# Reshaping a nanobody against a phage head-closure protein

A tyrosine on one strand of the target offered a binder both an aromatic ring to lean on and a backbone edge to pair with. Nearby lay two acidic residues and a serine-rich stretch. The target was a head-closure protein from an unclassified Caudoviricetes phage, possibly a single domain of it.

Target sequence: MAKTLPDIYISSEDGWVDLSSASSIPEGTRFDIQVKTSVWVLLHESNTKPSDTETSGRLLSNFPQPTSKATIPTGSLKIWAKARPAGAYTTAVLSLQEV

Starting nanobody: QVQLVESGGGLVQAGDSLRLSCAASGRAFDFAVIGWFRQALGKEREFVAVINLLDGTTYYTDSVKGRFTISRDNAKNTVYLQMNSLKPEDTAVYYCARRPLVYDNDYDEERKYQYWGQGTQVTVSS

In silico complex, binder last:
């Protein structure tokens, strides 16, 4: 059953945020992510929290469009999100949708 | 990474007041939620109070309503827990914790808090 969840605000100071811990989405659930801000978000799939220096992952932003969205398939590991500053802006906003 | 340091704990008598501080390293917490939790000896850690740092909204567990007040000082990047009319059952280690800002009602869910302080002991004698 499709369900829109409350937005998640991730500041650069939050580091890596486990989206299943920060939201009500159970681990392994299919869901869509949309980044609503120009502050970039790096997504990384792993059972353990990535290191502070980890750079591998999908890079999403609301600029340019079509790179602002990702679909997370059923059975995925934990999805970690980290905000990357964009000039003066340090907080990213993510929309999550169960599908 | 955010570091949180609690202070202000101690030994007091029933009916006394204490103010706990949770000082944060780094930039201000404007897009975050700060909660206080406590753990009495031999018990599971439990939710005490929470503040949404963006809009100032607060919530309290029932056993502390009317006695405890959570607040912040923006200039000092510090969250306070003012504890009045202390009771022996308030004896615990008090922890502050930080989570990403999400407008949900899950403020008492420990799994959602990613940064935790080391704790400060509060002991209330009868």
């Amino acid at each position: 059953m499709a369900k829109t969840l409350p937005d998640i605000y991730i500041s650069s100071e939050d580091g890596w945020v486990d989206l299943s811990s920060a939201s009500s989405i159970p681990e392994g659930t299919r869901f869509d992510i949309q980044v609503k801000t120009s502050v970039w978000v790096l997504l990384h799939e792993s059972n353990t929290k990535p290191s502070d220096t980890e750079t591998s992952g999908r890079l999403l932003s609301n600029f340019p469009q079509p790179t602002s969205k990702a679909t997370i398939p059923t059975g995925s590991l934990k999805i970690w999100a980290k905000a990357r500053p964009a000039g003066a802006y340090t907080t990213a906003v993510l929309s999550l949708q169960e599908v | 990474q955010v570091q949180l340091v609690e202070s202000g704990g101690g030994l007091v008598q029933a009916g006394d007041s204490l103010r706990l501080s949770c000082a944060a390293s780094g930039r201000a917490f404007d897009f975050a939620v700060i909660g206080w939790f406590r753990q009495a000896l031999g018990k599971e850690r439990e939710f005490v109070a929470v503040i949404n740092l963006l809009d100032g909204t607060t919530y309290y567990t029932d056993s502390v309503k009317g006695r405890f007040t959570i607040s912040r000082d923006n200039a000092k990047n510090t969250v306070y827990l003012q504890m009045n009319s202390l009771k022996p059952e308030d004896t615990a280690v008090y922890y502050c914790a930080r989570r990403p800002l999400v407008y949900d009602n899950d403020y008492d869910e420990e799994r959602k808090y990613q940064y935790w302080g080391q704790g400060t002991q509060v002991t209330v004698s009868s």

All structures and outcomes here came from computational prediction, and none was confirmed by experiment. Residues are numbered sequentially along each chain, without an antibody numbering scheme.

In the starting model, the binder's third loop, CDR3, made most of the contacts. Its Leu101 paired backbones with target Tyr9, and its Arg98 formed a salt bridge with target Asp14. From CDR1, Phe31 also lay against target Tyr9, while Arg27 engaged target Glu13. Each variant was compared with the reference, the best design up to that point. All swaps were in the binder.

## Arg99 to Met

Changing arginine 99 to methionine was computed to be strongly unfavorable. This CDR3 arginine had only grazed target Ala22, yet without it the binder could not be placed with confidence. So slight a contact did not explain the loss, although the arginine may have supported the loop's shape.

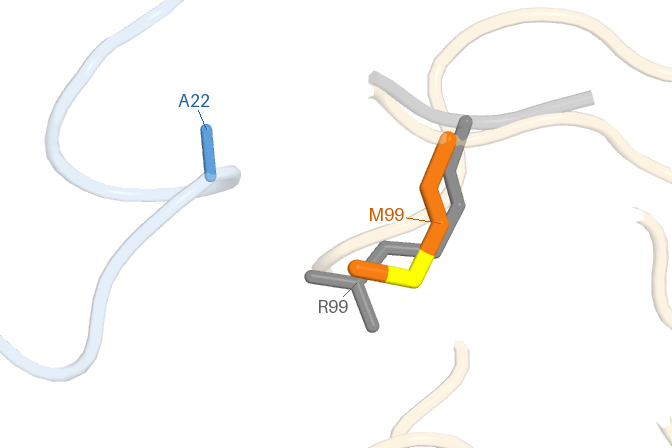
Arginine 99 to methionine beside target Ala22, with the old side chain gray, the new one orange and the target's residues blue. The close-ups each come from a single predicted structure, whose polar contacts are dashed; the description keeps to bonds found in a majority of the models.

## Phe31 to Tyr, Tyr103 to Trp

Together, phenylalanine 31 to tyrosine and tyrosine 103 to tryptophan were computed to be highly unfavorable. Both original rings had rested on target Tyr9, with Phe31 also meeting target Thr91. No reliable complex emerged. The added bulk may have crowded this patch, but neither swap could be blamed alone.

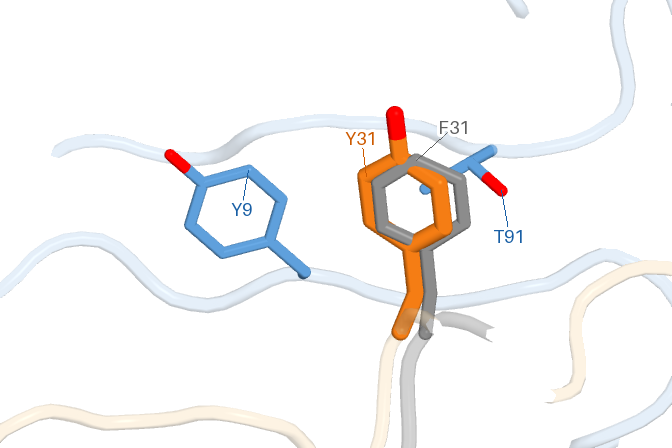
Phenylalanine 31 to tyrosine, near target Tyr9 and Thr91.

## Arg99 to Tyr, Asp106 to Glu, Tyr115 to Arg

A variant combining arginine 99 to tyrosine, aspartate 106 to glutamate and tyrosine 115 to arginine was computed to be very unfavorable. Asp106 had hydrogen-bonded to target Ser24, and Tyr115 to the backbone of target Asp14. The new contacts were uncertain, and losing Arg99 might by itself have accounted for the result.

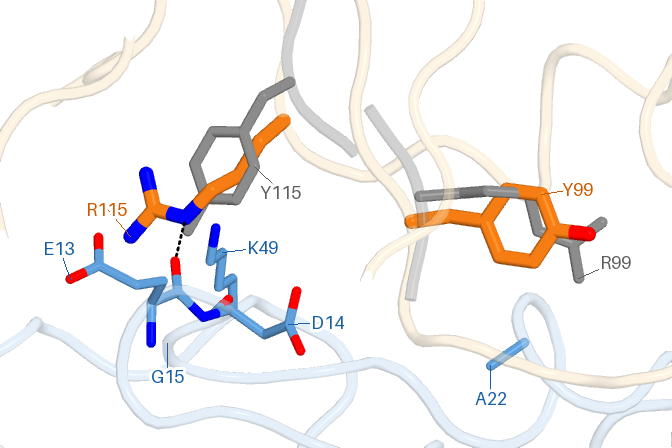
Tyrosine 115 to arginine and arginine 99 to tyrosine, with target Asp14, Ala22 and Lys49.

## Arg99 to Thr, Tyr103 to Gln, Lys112 to Arg

Swapping arginine 99 to threonine, tyrosine 103 to glutamine and lysine 112 to arginine was computed to be sharply unfavorable. Lys112 had only brushed target Ser21, Ser23 and Ser24, and its replacement kept the charge. With no dependable model to inspect, suspicion again fell on position 99.

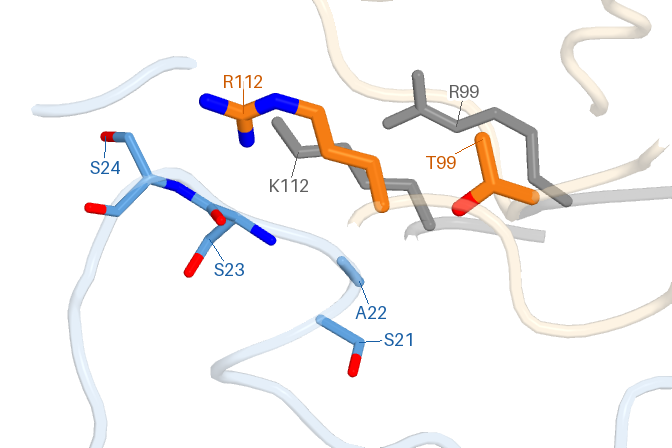
Lysine 112 to arginine and arginine 99 to threonine, along target Ser21 through Ser24.

## Arg27 to Leu, Ala28 to Gly, Arg111 to His

The combination of arginine 27 to leucine, alanine 28 to glycine and arginine 111 to histidine was computed to be strongly unfavorable. Leucine could not reproduce the salt bridge to target Glu13, and histidine may have been too short to reach the backbone of target Ser20 and Ser23, as Arg111 had. The binder's placement was unresolved.

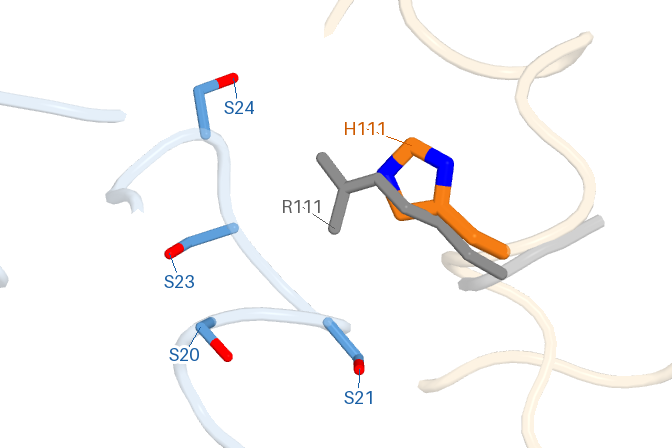
Arginine 111 to histidine, near target Ser20, Ser21, Ser23 and Ser24.

## Phe31 to Val, Pro100 to His, Tyr115 to Lys

Phenylalanine 31 to valine, proline 100 to histidine and tyrosine 115 to lysine were jointly computed to be unfavorable by a wide margin. Pro100 had sat against target Val17, and its ring probably stiffened CDR3. Packing at target Tyr9 and Asp14 was also at stake, and no trustworthy structure separated these effects.

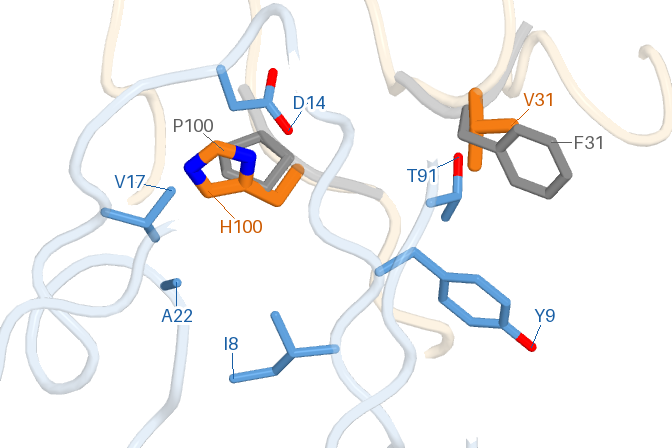
Proline 100 to histidine and phenylalanine 31 to valine, with target Tyr9, Val17 and Thr91.

## Arg27 to Thr, Arg99 to Tyr

Pairing arginine 27 to threonine with arginine 99 to tyrosine was computed to be highly unfavorable. Two positive charges were removed, including the partner of target Glu13, and the complex became uncertain. Every variant lacking Arg99 had fared similarly.

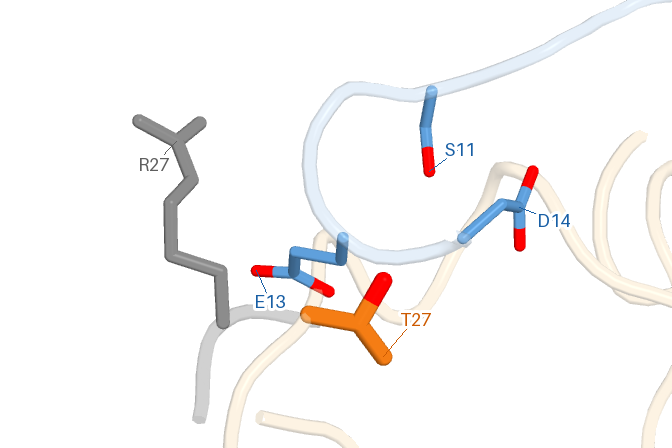
Arginine 27 to threonine, laid onto the earlier design's pose near target Ser11, Glu13 and Asp14.

## Phe31 to Leu, Leu101 to Phe, Arg111 to Ile

Changing phenylalanine 31 to leucine, leucine 101 to phenylalanine and arginine 111 to isoleucine was computed to be very unfavorable. No clear binding geometry remained. A ring at 101 may have disturbed the backbone pairing with target Tyr9, while isoleucine's side chain could offer no hydrogen bonds to target Ser20 and Ser23.

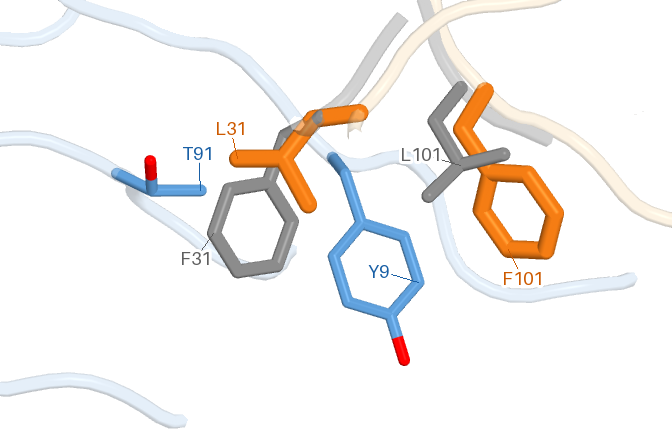
Leucine 101 to phenylalanine and phenylalanine 31 to leucine, beside target Tyr9 and Thr91.

## Arg111 to Tyr, Gln114 to Tyr

The double swap of arginine 111 to tyrosine and glutamine 114 to tyrosine was computed to be sharply unfavorable. Both flexible side chains had hydrogen-bonded to the target's backbone, Gln114 doing so at target Asp14 and Trp16. Rigid rings perhaps could not match that geometry, though the model was too uncertain to tell.

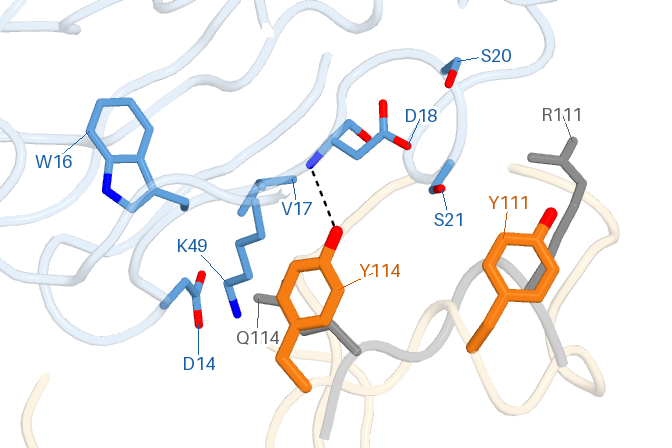
Glutamine 114 to tyrosine and arginine 111 to tyrosine, with target Asp14, Trp16 and Ser20.

## Tyr103 to Met

On its own, tyrosine 103 to methionine was computed to be roughly neutral, and the reference stayed. Methionine left target Tyr9 and merely skimmed target Pro6 and Asp7. The salt bridge from Arg27 to target Glu13 also disappeared, suggesting that neither lost contact was essential.

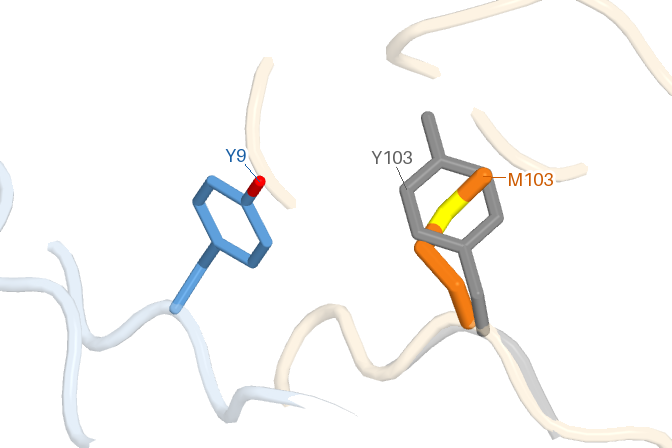
Tyrosine 103 to methionine, near target Tyr9.

## Leu101 to Pro, Tyr103 to Leu, Tyr115 to Phe

Taken together, leucine 101 to proline, tyrosine 103 to leucine and tyrosine 115 to phenylalanine were computed to be strongly unfavorable. The binder had no convincing position on the target. Proline lacks an amide hydrogen and restricts the backbone, so it plausibly broke the pairing with target Tyr9, although it was not tested alone.

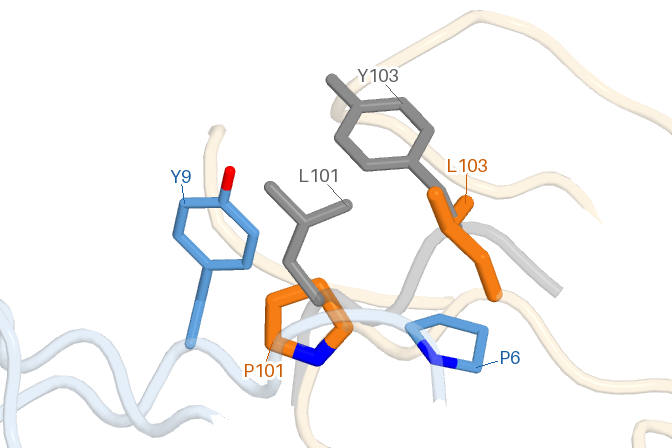
Leucine 101 to proline and tyrosine 103 to leucine, with target Pro6 and Tyr9.

## Phe31 to Ile

The single swap of phenylalanine 31 to isoleucine was computed to be favorable, and this variant became the reference. Isoleucine met target Tyr9 and Thr91, as the ring had. Elsewhere, Arg27 lost its salt bridge to target Glu13, and Asp106 its hydrogen bond to target Ser24.

These contacts did not explain the gain, though a compact, branched side chain may have fitted better. The similar valine and leucine had appeared only alongside other swaps, which could have masked any benefit.

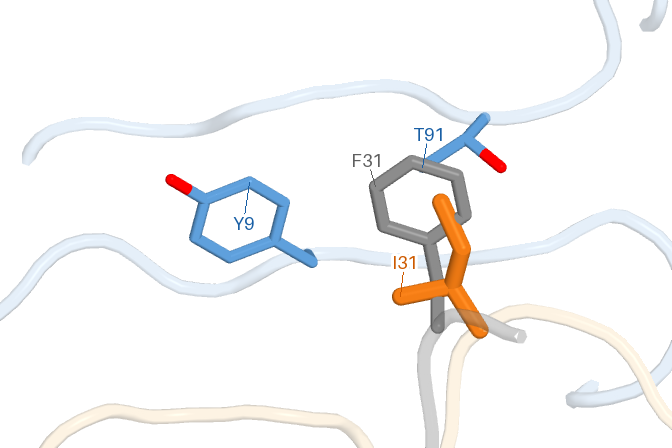
Phenylalanine 31 to isoleucine, beside target Tyr9 and Thr91.

## Pro100 to Asn, Asp104 to Tyr, Lys112 to Tyr

With Ile31 in place, proline 100 to asparagine, aspartate 104 to tyrosine and lysine 112 to tyrosine were computed to be highly unfavorable. Asp104 and Lys112 had made only glancing contacts, so losing the proline against target Val17 was a plausible cause. No reliable structure was available to check this.

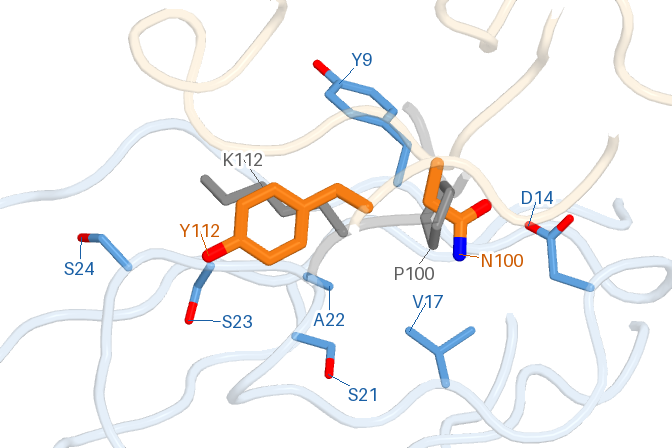
Proline 100 to asparagine and lysine 112 to tyrosine, with target Val17 and Ser21 through Ser24.

## Arg27 to Gly, Val102 to Trp, Tyr115 to Asn

A variant carrying arginine 27 to glycine, valine 102 to tryptophan and tyrosine 115 to asparagine was computed to be very unfavorable. Val102 had nestled against target Pro6 and Ile8, where tryptophan may have been too broad. Tyr115's hydrogen bonds to target Asp14 and Lys49 were also at risk, and the new arrangement remained undefined.

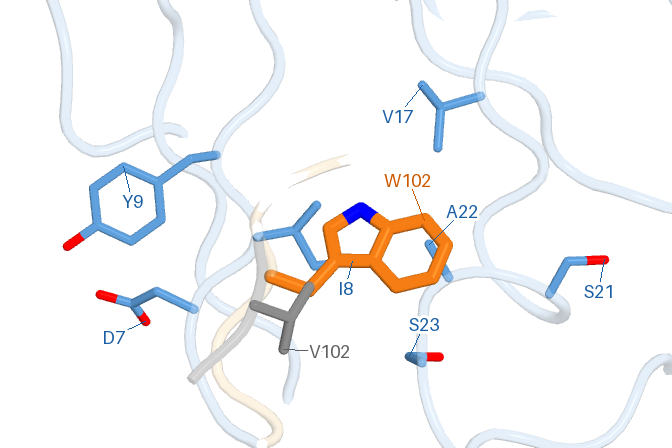
Valine 102 to tryptophan, laid onto the earlier design's pose near target Ile8, Ala22 and Ser23.

## Gln114 to His

By itself, glutamine 114 to histidine was computed to be strongly unfavorable. In the reference, glutamine had hydrogen-bonded to the backbone of target Trp16 and lain against target Val17. Histidine yielded no confident placement, perhaps because its ring could not adapt to these surroundings.

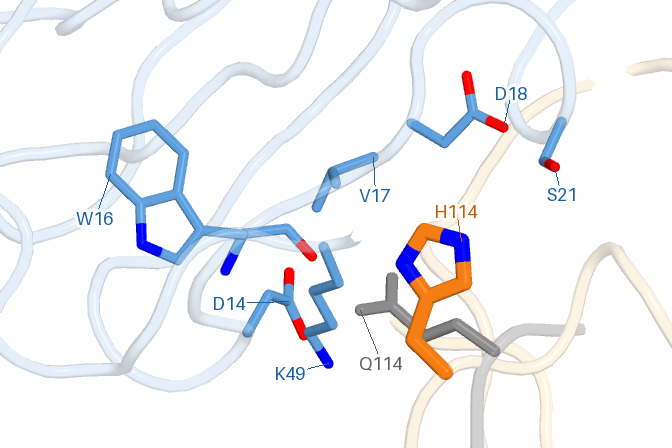
Glutamine 114 to histidine, near target Asp14, Trp16 and Val17.

## Ala28 to Arg, Lys112 to His, Tyr115 to Val

Alanine 28 to arginine, lysine 112 to histidine and tyrosine 115 to valine were jointly computed to be favorable, and all three entered the reference. Where lysine had hardly engaged, His112 hydrogen-bonded to the backbone of target Ser21 and packed against target Ser23, a natural role for a polar ring. Neither Arg28 nor Val115 held a steady target contact.

The wider interface also shifted. Binder Val2 paired backbones with target Glu13, Arg98 packed against that glutamate, and Arg27 reached target Thr90, while Arg111 lost its bonds to the backbone of target Ser20 and Ser21. No single swap could take the credit.

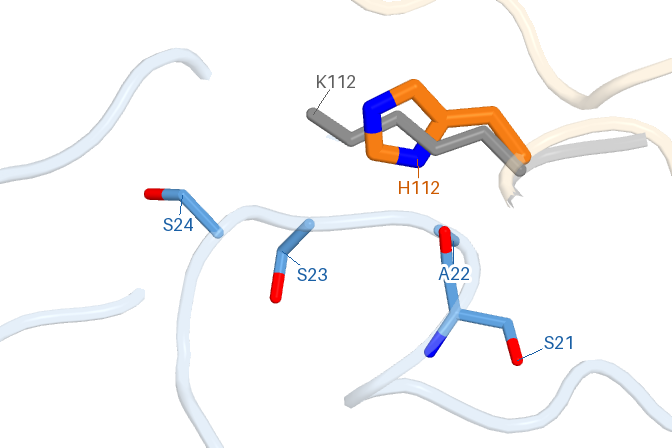
Lysine 112 to histidine, along target Ser21 through Ser24.

## Val102 to Met, Gln114 to His

Combining valine 102 to methionine with glutamine 114 to histidine was computed to be favorable, and both were kept. The longer, flexible methionine retained target Pro6 and Ile8 and added target Leu5 and Ser23. Gln114 had by then been bonded to the backbone of target Asp18, whereas histidine bonded to that of target Asp14 and packed against target Asp14 and Val17. Binder His112 gained contact with target Ala22, and Tyr103 left target Tyr9.

Histidine 114 had been strongly unfavorable earlier, so context evidently mattered. Removing the neighboring Tyr115 may have freed room at target Asp14, or methionine may have offset a cost.

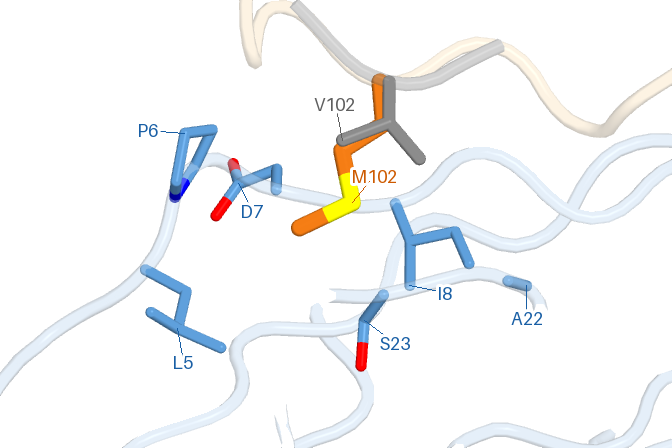
Valine 102 to methionine, with target Leu5, Pro6, Ile8 and Ser23.

## The resulting design and the target's preferences

The best design carried Arg28, Ile31, Met102, His112, His114 and Val115. It was computed to be far more favorable than the start, with a confidently predicted interface.

Final sequence: QVQLVESGGGLVQAGDSLRLSCAASGRRFDIAVIGWFRQALGKEREFVAVINLLDGTTYYTDSVKGRFTISRDNAKNTVYLQMNSLKPEDTAVYYCARRPLMYDNDYDEERHYHVWGQGTQVTVSS

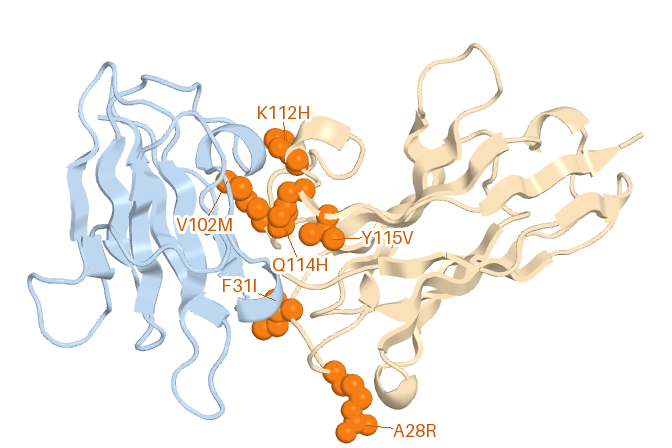
The final complex, with the target pale blue, the binder pale orange and the side chains that differ from the start as orange spheres.

The predictions favored nonpolar packing around the target's Tyr9 strand: a branched Ile31 against the tyrosine, Leu101 paired with its backbone, Pro100 on target Ile8, Val17 and Ala22, and a flexible Met102 reaching toward target Leu5. Polar contacts framed this patch. Binder Val2 and Arg27 held target Glu13 through backbone hydrogen bonds, Arg98 and His114 engaged target Asp14, and Arg99, Arg111 and His112 bonded to the backbone of target Ser21 through Ser23.

The predictions disfavored every variant that replaced Arg99, and they accepted His114 only in the company of other changes. Variants that replaced Pro100, Leu101 or Arg111, or put tryptophan at 102, also fared poorly, although those swaps were never isolated. Overall, the models favored aliphatic side chains over added aromatic bulk along the strand, with hydrogen-bond donors facing the target's exposed backbone.